The starting design was a nanobody (VHH) directed at bacterial large ribosomal subunit protein uL6. It sat across several of the target's strands and their adjoining loops, using all three CDRs and part of its framework. All structures and outcomes here are computed predictions, and real binding may differ.

Target sequence: MSRIGRLHITVPAGVTVEYNNQVVTVKGPKGTLTQHIDSRHIGVTVEGNEVHVTRNNEELQTKAMHGLYRALIHNMVTGVVTPYTKTLVIAGVGYKAAVAGNKLTMSLGFSHPVDYTIPEGVSIACPDANTIVVTGISKEQVGQVAATIKSKRPVEPYHNYGVHYSDEVLVKKEGKTAGK

Starting design: QVQLVESGGGLVQAGGSLRLSCAASGRTSDIILMGWYRQAPGKQRELVAAILIDGATLYGDFVKGRFTISRGNAKNTVYLQMNSLSVEDTAVYYCAAITFGGPSASGRVSKAYDYWGQGTQVTVSS

Folding the sequences together gives this model.
């Protein structure tokens, strides 16, 4: 049994993890991810189907980095098997989105369309004109891409027009009392 | 490569129900979204319902709770239960799948690839 400080990451079948020159490489059925370990105090060992993230001292910063890299490597092992998704919703009169080629094009109420070049590592699909689905094997990249798209026109508080995450709780400022 | 086969279309009276099925074969592990689109004569194709790999569902605004998408135990089959049908629901219904991670040989951005079934006619008579 692992103690709290010795928790390992279980590597599923079809996934390989390698550690060389401070770079972790995770390869699985959906692709390959790498992570540089930017600390001389953090190590990674691969023993059978277990990955252990280690530290060589007990300084507070080293403990924090140890936890960070364990989480990042765990996310990589997960994502190369089952990709992450983030769904965005567009609300507003005449607002819409579509993908053409390597670009997401959005009409968001500006005098011109908003274009976003889709980076390598993610797929973007628009199942309808008001829905954007971002998919990828890097949890961090999916989150960053979704945040960038949302930032083009974040929801405003009076009508909730704009781009928001599908699971976001929207708070609308009262302009008028209902029924009055 | 993904192949999609629809079934369950036909003629039904207004107020009635139909259940559409779509079976996927081939490289189904790459599917991130499966669902149904429809196209009525003289209209553009529109989303009816979709289910994502995480189980989240999407519905077109016109559905208004009348239709339910679900996935079979093996996750290679999706169903569309259509209740309270009206004449406006008359259309060809297409199964569609979107896959993640298309060809990487050219260094292309990972774009979703669309696969479509042949379509099944749903006709609602008054």
């Amino acid at each position: 049994m692992s103690r709290i400080g010795r928790l390992h990451i279980t590597v599923p079948a079809g996934v390989t993890v390698e550690y060389n020159n401070q770079v972790v490489t995770v390869k699985g059925p959906k692709g390959t991810l790498t992570q540089h370990i930017d600390s001389r105090h953090i190590g990674v060992t691969v023993e059978g189907n277990e990955v252990h993230v280690t530290r060589n001292n007990e300084e507070l910063q080293t403990k924090a980095m140890h936890g960070l890299y364990r989480a990042l490597i765990h996310n990589m092992v997960t994502g190369v098997v089952t990709p992450y998704t983030k769904t965005l919703v567009i609300a507003g009169v005449g607002y819409k989105a579509a993908v053409a080629g390597n670009k997401l094009t959005m009409s968001l109420g500006f005098s011109h369309p908003v274009d976003y070049t889709i980076p390598e590592g993610v797929s973007i699909a628009c199942p309808d004109a008001n829905t954007i689905v971002v998919t990828g094997i890097s949890k961090e990249q999916v989150g960053q891409v979704a945040a960038t798209i949302k930032s083009k026109r974040p929801v405003e508080p009076y009508h909730n027009y704009g781009v928001h995450y599908s699971d976001e709780v929207l708070v609308k400022k009262e302009g008028k009392t209902a029924g009055k | 490569q993904v192949q999609l086969v629809e079934s369950g279309g036909g003629l039904v009276q207004a107020g009635g129900s139909l259940r559409l099925s779509c079976a996927a074969s081939g490289r189904t592990s790459d599917i991130i979204l499966m669902g149904w689109y429809r196209q009525a004569p003289g209209k553009q194709r529109e989303l009816v319902a979709a289910i994502l790999i995480d189980g989240a569902t999407l519905y077109g605004d016109f559905v208004k709770g009348r239709f339910t998408i679900s996935r079979g135990n093996a996750k290679n089959t999706v169903y569309l239960q259509m209740n309270s049908l009206s004449v406006e629901d008359t259309a060809v219904y297409y199964c569609a799948a979107i896959t993640f991670g298309g060809p990487s040989a050219s260094g292309r951005v990972s774009k979703a690839y669309d696969y479509w079934g042949q379509g099944t006619q749903v006709t609602v008579s008054s």

Numbering is sequential along each chain and follows no antibody scheme. In CDR1, S29 made a backbone hydrogen bond to target K30, D30 formed a salt bridge with the same lysine, and I32 rested on target T135. In CDR2, L52 and I53 covered target V133, P83 and T85, and D54 hydrogen-bonded to T85. Binder L33, L47 and L58 gathered around target P127, whose backbone took a hydrogen bond from framework Y37. In CDR3, I98 met target A125, V109 met target I118, and F100 lay across a patch around target T135.

## Mutant 1: L58T

Binder L58, in CDR2, lay against target P127 and T131. Benchmarked against the incumbent (the best design so far, here the start), the L58T mutant ranked far lower for predicted binding. It could not be placed reliably on the target. Threonine is shorter and more polar than leucine and probably covered the proline ring poorly.

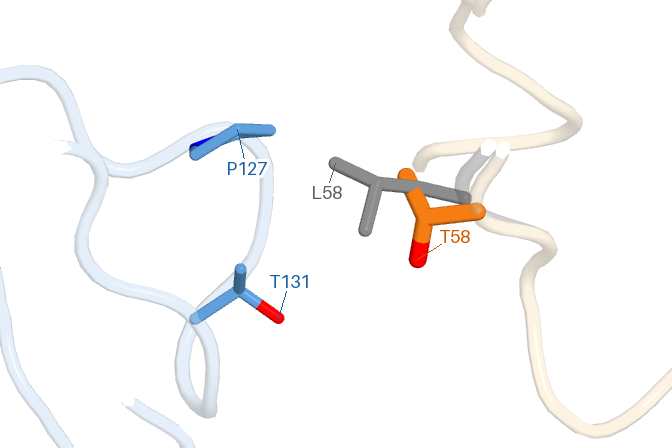
L58T laid onto the earlier design's pose, with the old side chain gray, the new one orange, and target P127 and T131 blue. Dashes in these pictures mark polar contacts in a single prediction; the text counts only contacts that most of the models share.

## Mutant 2: K111L

K111, in CDR3, only grazed target S123. With K111L in place, the binder was predicted to underperform the incumbent. No dependable pose emerged, and so faint an original contact does not explain the loss.

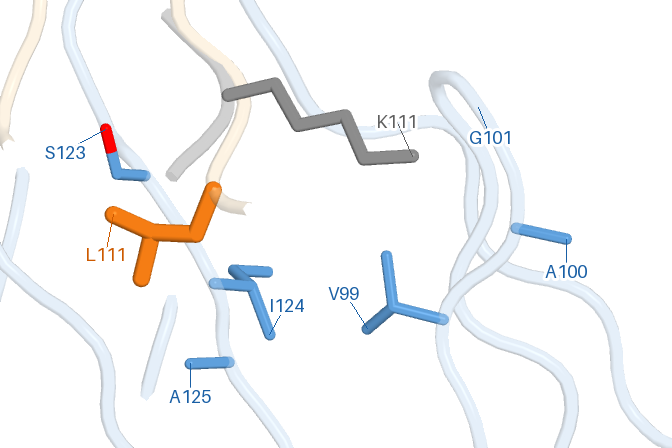
K111L with target V99, A100, G101, S123, I124 and A125.

## Mutant 3: L33M

L33, in CDR1, leaned on target P127. For modelled binding, L33M amounted to little change from the incumbent, which was retained. Methionine made the same contact, suggesting that either flexible, nonpolar side chain could serve this side of the proline.

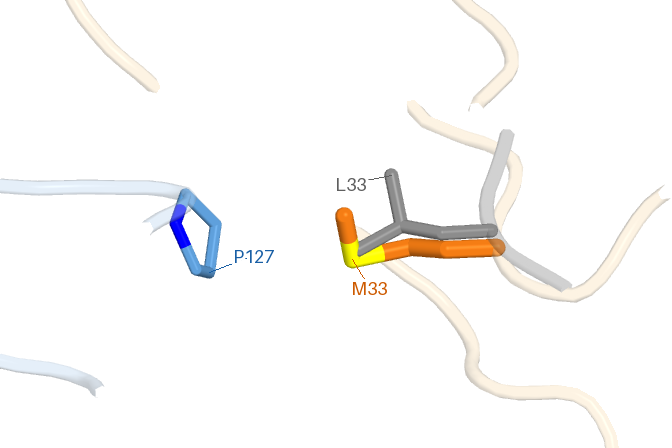
L33M beside target P127.

## Mutant 4: L52I

L52, in CDR2, touched target V133. Compared with the incumbent, the L52I mutant ranked far higher for predicted binding and took its place. Isoleucine kept V133 and also reached target T85. The two side chains are isomers, so the gain probably came from shape: branching nearer the backbone may have let isoleucine span both strand residues.

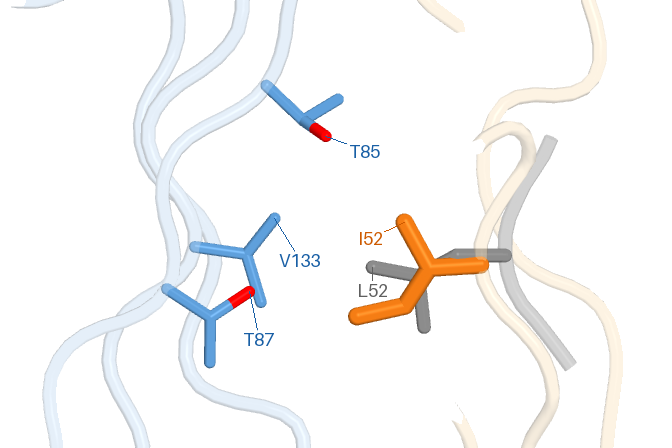
L52I with target T85, T87 and V133.

## Mutant 5: F100G

F100, in CDR3, spread over target P83, S123, T135, G136 and I137. Carrying F100G, the binder was expected to fall short of the incumbent. Glycine made only a backbone hydrogen bond to target S123, the pose shifted, and binder D30 lost its salt bridge to target K30. The ring probably both covered this patch and helped set the nanobody's orientation.

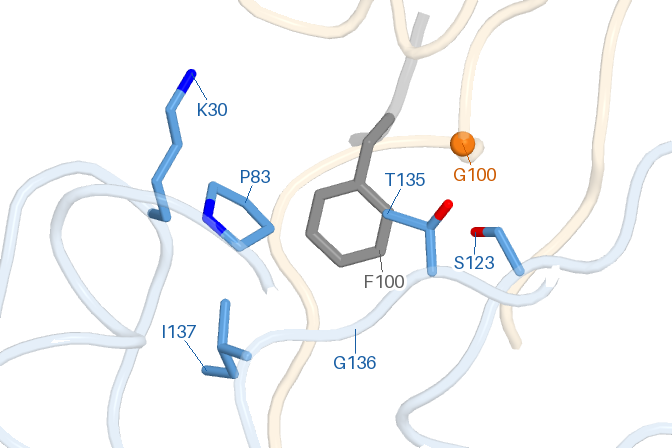
F100G with target K30, P83, S123, T135, G136 and I137.

## Mutant 6: L58F

This substitution put an aromatic ring where binder L58 met target P127 and T131. In predicted binding, L58F was a large regression from the incumbent. The mutant had no well-defined placement. Since the smaller threonine had also fared badly, the site seemed to need something close to leucine in size and shape, and hydrophobicity alone was apparently not enough.

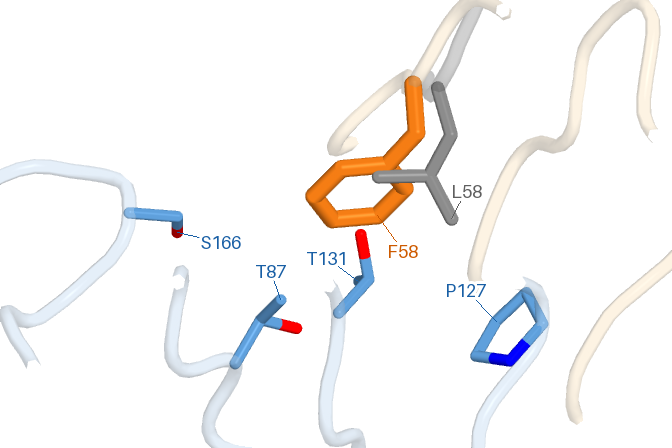
L58F with target T87, P127, T131 and S166.

## Mutant 7: I53V+S110M

I53, in CDR2, sat against target P83 and T85, while S110, in CDR3, brushed target V122. Set against the incumbent, the I53V+S110M mutant ranked lower for computed binding. V53 scarcely reached P83 and T85, and M110 found no lasting partner. Trimming a carbon from isoleucine plausibly loosened the packing, but neither substitution was tested alone.

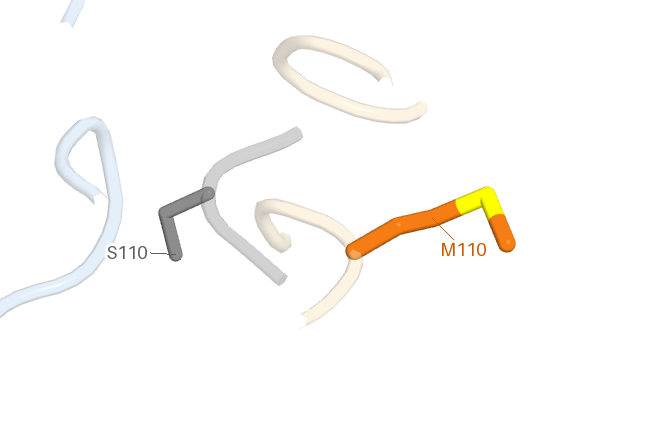
S110M, with the old binder laid onto the new pose and no target residue near enough to draw.

## Mutant 8: I32H

I32, in CDR1, rested on target T135. With I32H in place, the binder was predicted to underperform the incumbent by a wide margin. Histidine stayed against T135 and added a hydrogen bond to it, but binder I53 lost contact with target T85. The polar ring may have disturbed nearby packing at a cost the new bond could not repay.

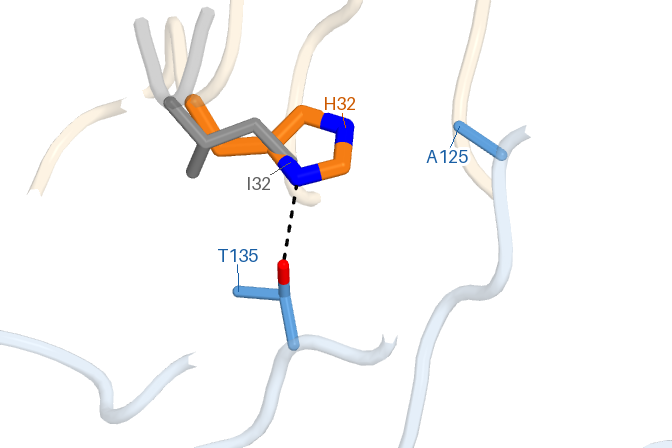
I32H with target A125 and T135.

## Mutant 9: F100Y

This substitution added a hydroxyl to binder F100, the ring covering target P83, S123, T135, G136 and I137. The computed result for F100Y was essentially no change from the incumbent, so phenylalanine stayed. Tyrosine covered the same residues, although framework L47 lost contact with target P127. The ring appeared to be the useful part, with the hydroxyl merely tolerated.

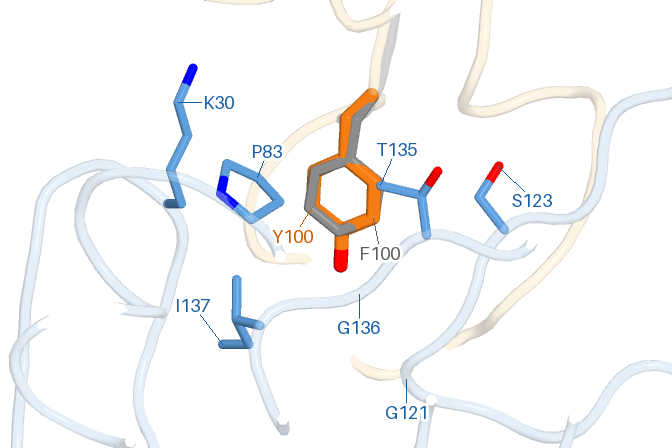
F100Y with target K30, P83, G121, S123, T135, G136 and I137.

## Mutant 10: A56K+F100Q

A56, in CDR2, had no consistent target contact, whereas binder F100 occupied the broad patch around target T135. Benchmarked against the incumbent, the A56K+F100Q mutant ranked lower for predicted binding. The pose moved, K56 just reached target S166, and Q100 only skimmed target P83, S123, T135 and G136. Loss of the aromatic ring would fit the glycine and tyrosine results, though the lysine may have contributed.

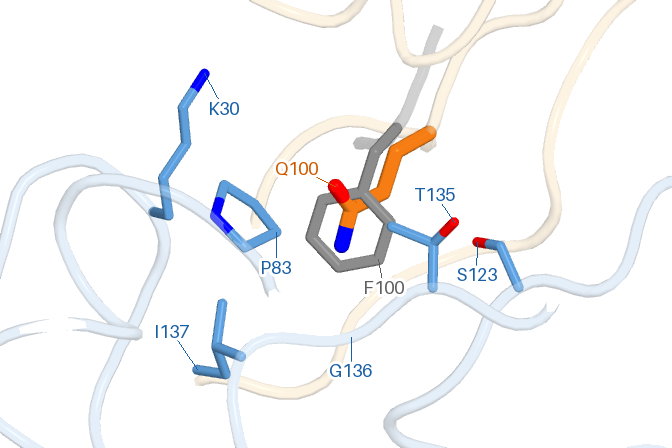
F100Q with target K30, P83, S123, T135, G136 and I137.

## Mutant 11: I52T

Binder I52 spanned target T85 and V133. With I52T, the binder was expected to trail far behind the incumbent. No trustworthy pose was obtained. Threonine branches near the backbone as isoleucine does, but is smaller and polar. Taken with the leucine result, this suggested that the position needed both that branching and enough nonpolar bulk.

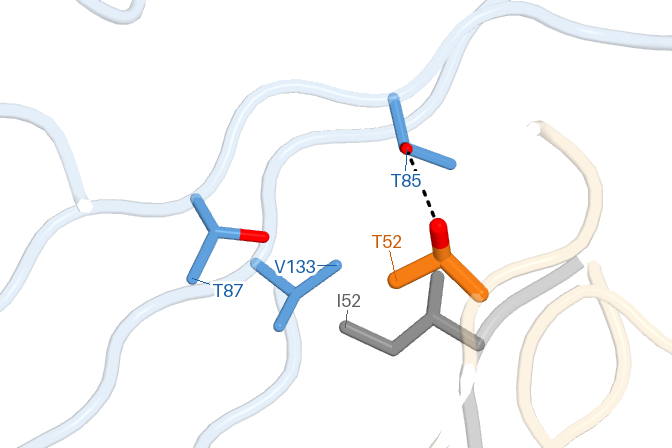
I52T with target T85, T87 and V133.

## Mutant 12: A56T+A105P

Neither A56 in CDR2 nor A105 in CDR3 kept up any contact with the target. In modelled binding, A56T+A105P was a large improvement on the incumbent, and both substitutions were carried forward. T56 lightly touched target T87 and S166, P105 had no regular partner, and framework L47 came away from target P127.

These small contact changes hardly explain the size of the gain. Threonine may have extended the CDR2 footprint, and proline, which restricts backbone rotation, may have steadied CDR3. Their contributions could not be separated.

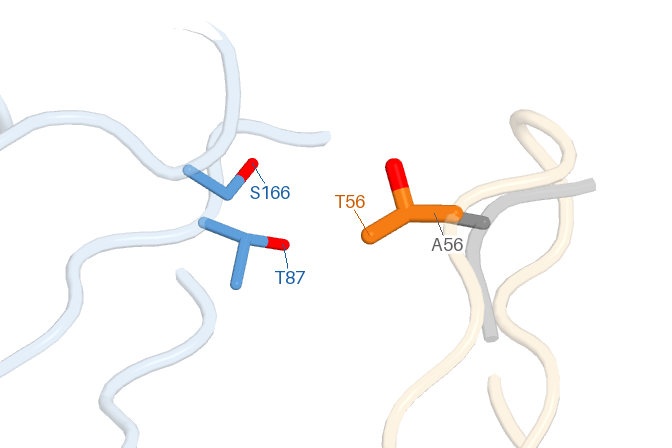
A56T with target T87 and S166.

## Mutant 13: P103V

P103, in CDR3, made no sustained contact with the target. With P103V in place, the binder was predicted to outbind the incumbent, and it became the new one. V103 formed a backbone-to-backbone hydrogen bond with target K30 and settled against target G121 and I137. Binder F100 also gained a backbone hydrogen bond to K30. Proline lacks an amide hydrogen and constrains the chain, so replacing it probably freed this stretch to pair with the target loop.

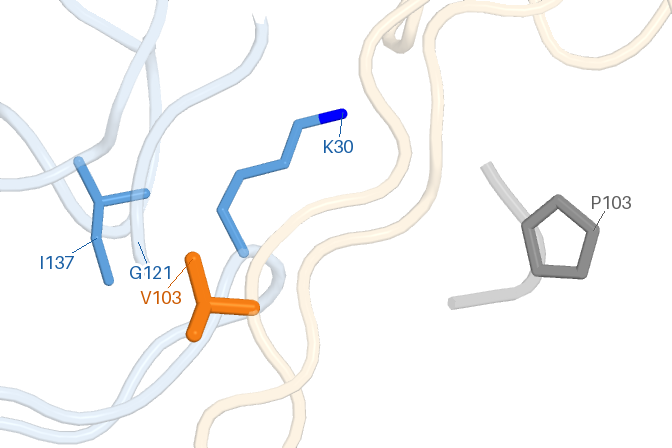
P103V, with the old binder laid onto the new pose, beside target K30, G121 and I137.

## Mutant 14: I52L+V103P

These substitutions restored two starting residues. Binder I52 by now touched target T85, T87 and V133, and binder V103 engaged target K30, G121 and I137. Relative to the incumbent, the I52L+V103P mutant ranked far lower for computed binding. L52 kept only V133, P103 lost its hold on the target, and binder F100 lost its backbone bond to K30. The loss could not be divided between the two, but it agreed with the earlier single substitutions at both positions.

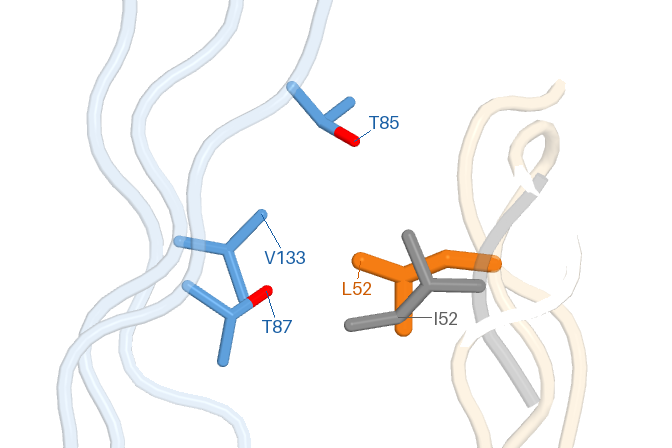
I52L with target T85, T87 and V133.

## Mutant 15: Y59D+V109I

Y59, in CDR2, had no persistent target contact, and V109, in CDR3, now lay against target G121 and V122. In the prediction, Y59D+V109I brought no appreciable change from the incumbent and was not kept. D59 likewise found no partner, while I109 kept both contacts and added target S123. Both positions seemed tolerant, although opposing effects could have cancelled.

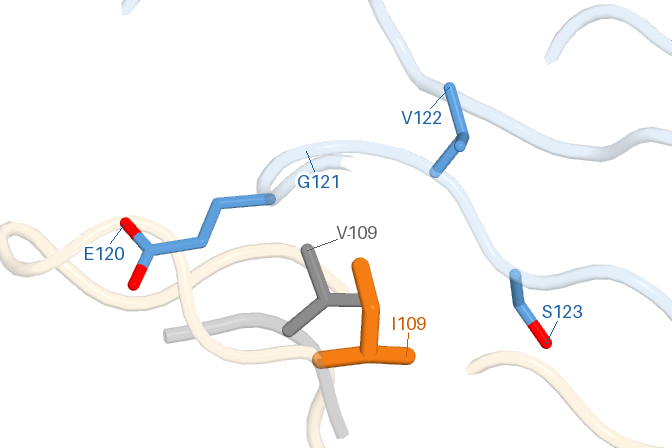
V109I with target E120, G121, V122 and S123.

## Mutant 16: V109L

Binder V109, resting on target G121 and V122, was here changed alone. With V109L in place, the binder was expected to roughly match the incumbent, which stayed. Leucine kept V122 and traded G121 for target S123, suggesting that this part of the target accepted aliphatic side chains of several shapes.

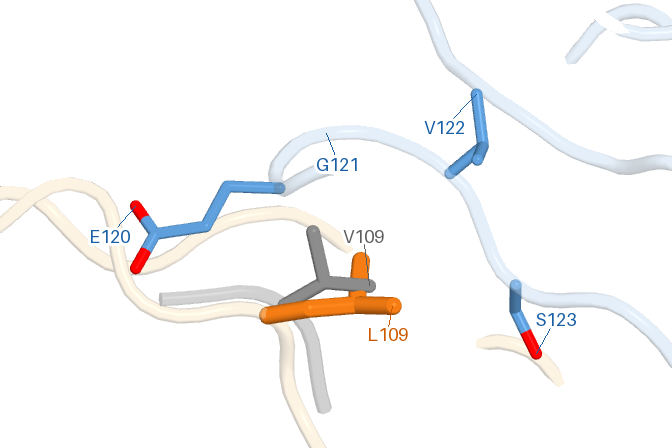
V109L with target E120, G121, V122 and S123.

## The final design

The best design overall was mutant 13, which carried L52I+A56T+P103V+A105P relative to the start. It ranked far above the start for predicted binding, and its interface was modelled with confidence.

Final sequence: QVQLVESGGGLVQAGGSLRLSCAASGRTSDIILMGWYRQAPGKQRELVAAIIIDGTTLYGDFVKGRFTISRGNAKNTVYLQMNSLSVEDTAVYYCAAITFGGVSPSGRVSKAYDYWGQGTQVTVSS

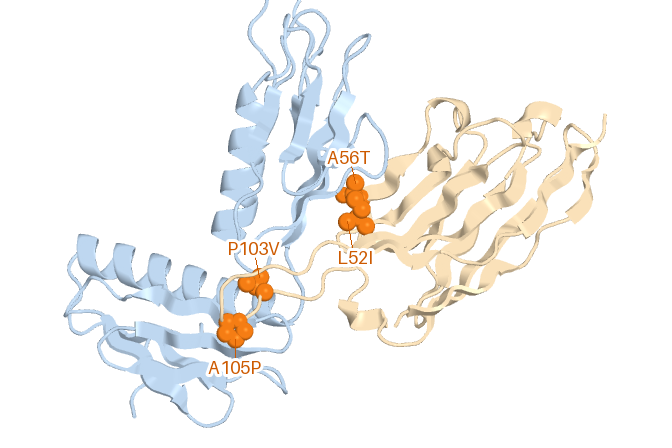
The whole final complex, with the target pale blue, the binder pale orange, and side chains that differ from the start as orange spheres.

## What this target wants from a binder

The predictions favored closely fitted nonpolar side chains in CDR2. Binder position 52 did best with isoleucine, spanning target T85, T87 and V133, and position 58 with leucine, against target P127 and T131. The best design also kept I53 on target P83 and T85, and I32 on target T135. Its polar contacts included binder S29 and D30 with target K30, binder D54 with target T85, and binder Y37 with the backbone of target P127, none of which was tested by substitution.

In CDR3, the predictions favored an aromatic ring at 100, either phenylalanine or tyrosine, and valine at 103, where the backbone could pair with target K30. Binder T56 and P105 were favored as a pair, so proline had to be judged position by position. There was some latitude at binder positions 33 and 109, where similar nonpolar side chains made little difference.

The predictions argued against leucine or threonine at binder position 52, threonine or phenylalanine at 58, histidine at 32, removing the ring at 100, proline at 103 and leucine at 111, as well as the I53V+S110M pair. Overall, they favored side chains shaped to the target's strands and a CDR3 backbone able to bond with target K30, while extra bulk or an added side-chain hydrogen bond was no guarantee of a gain.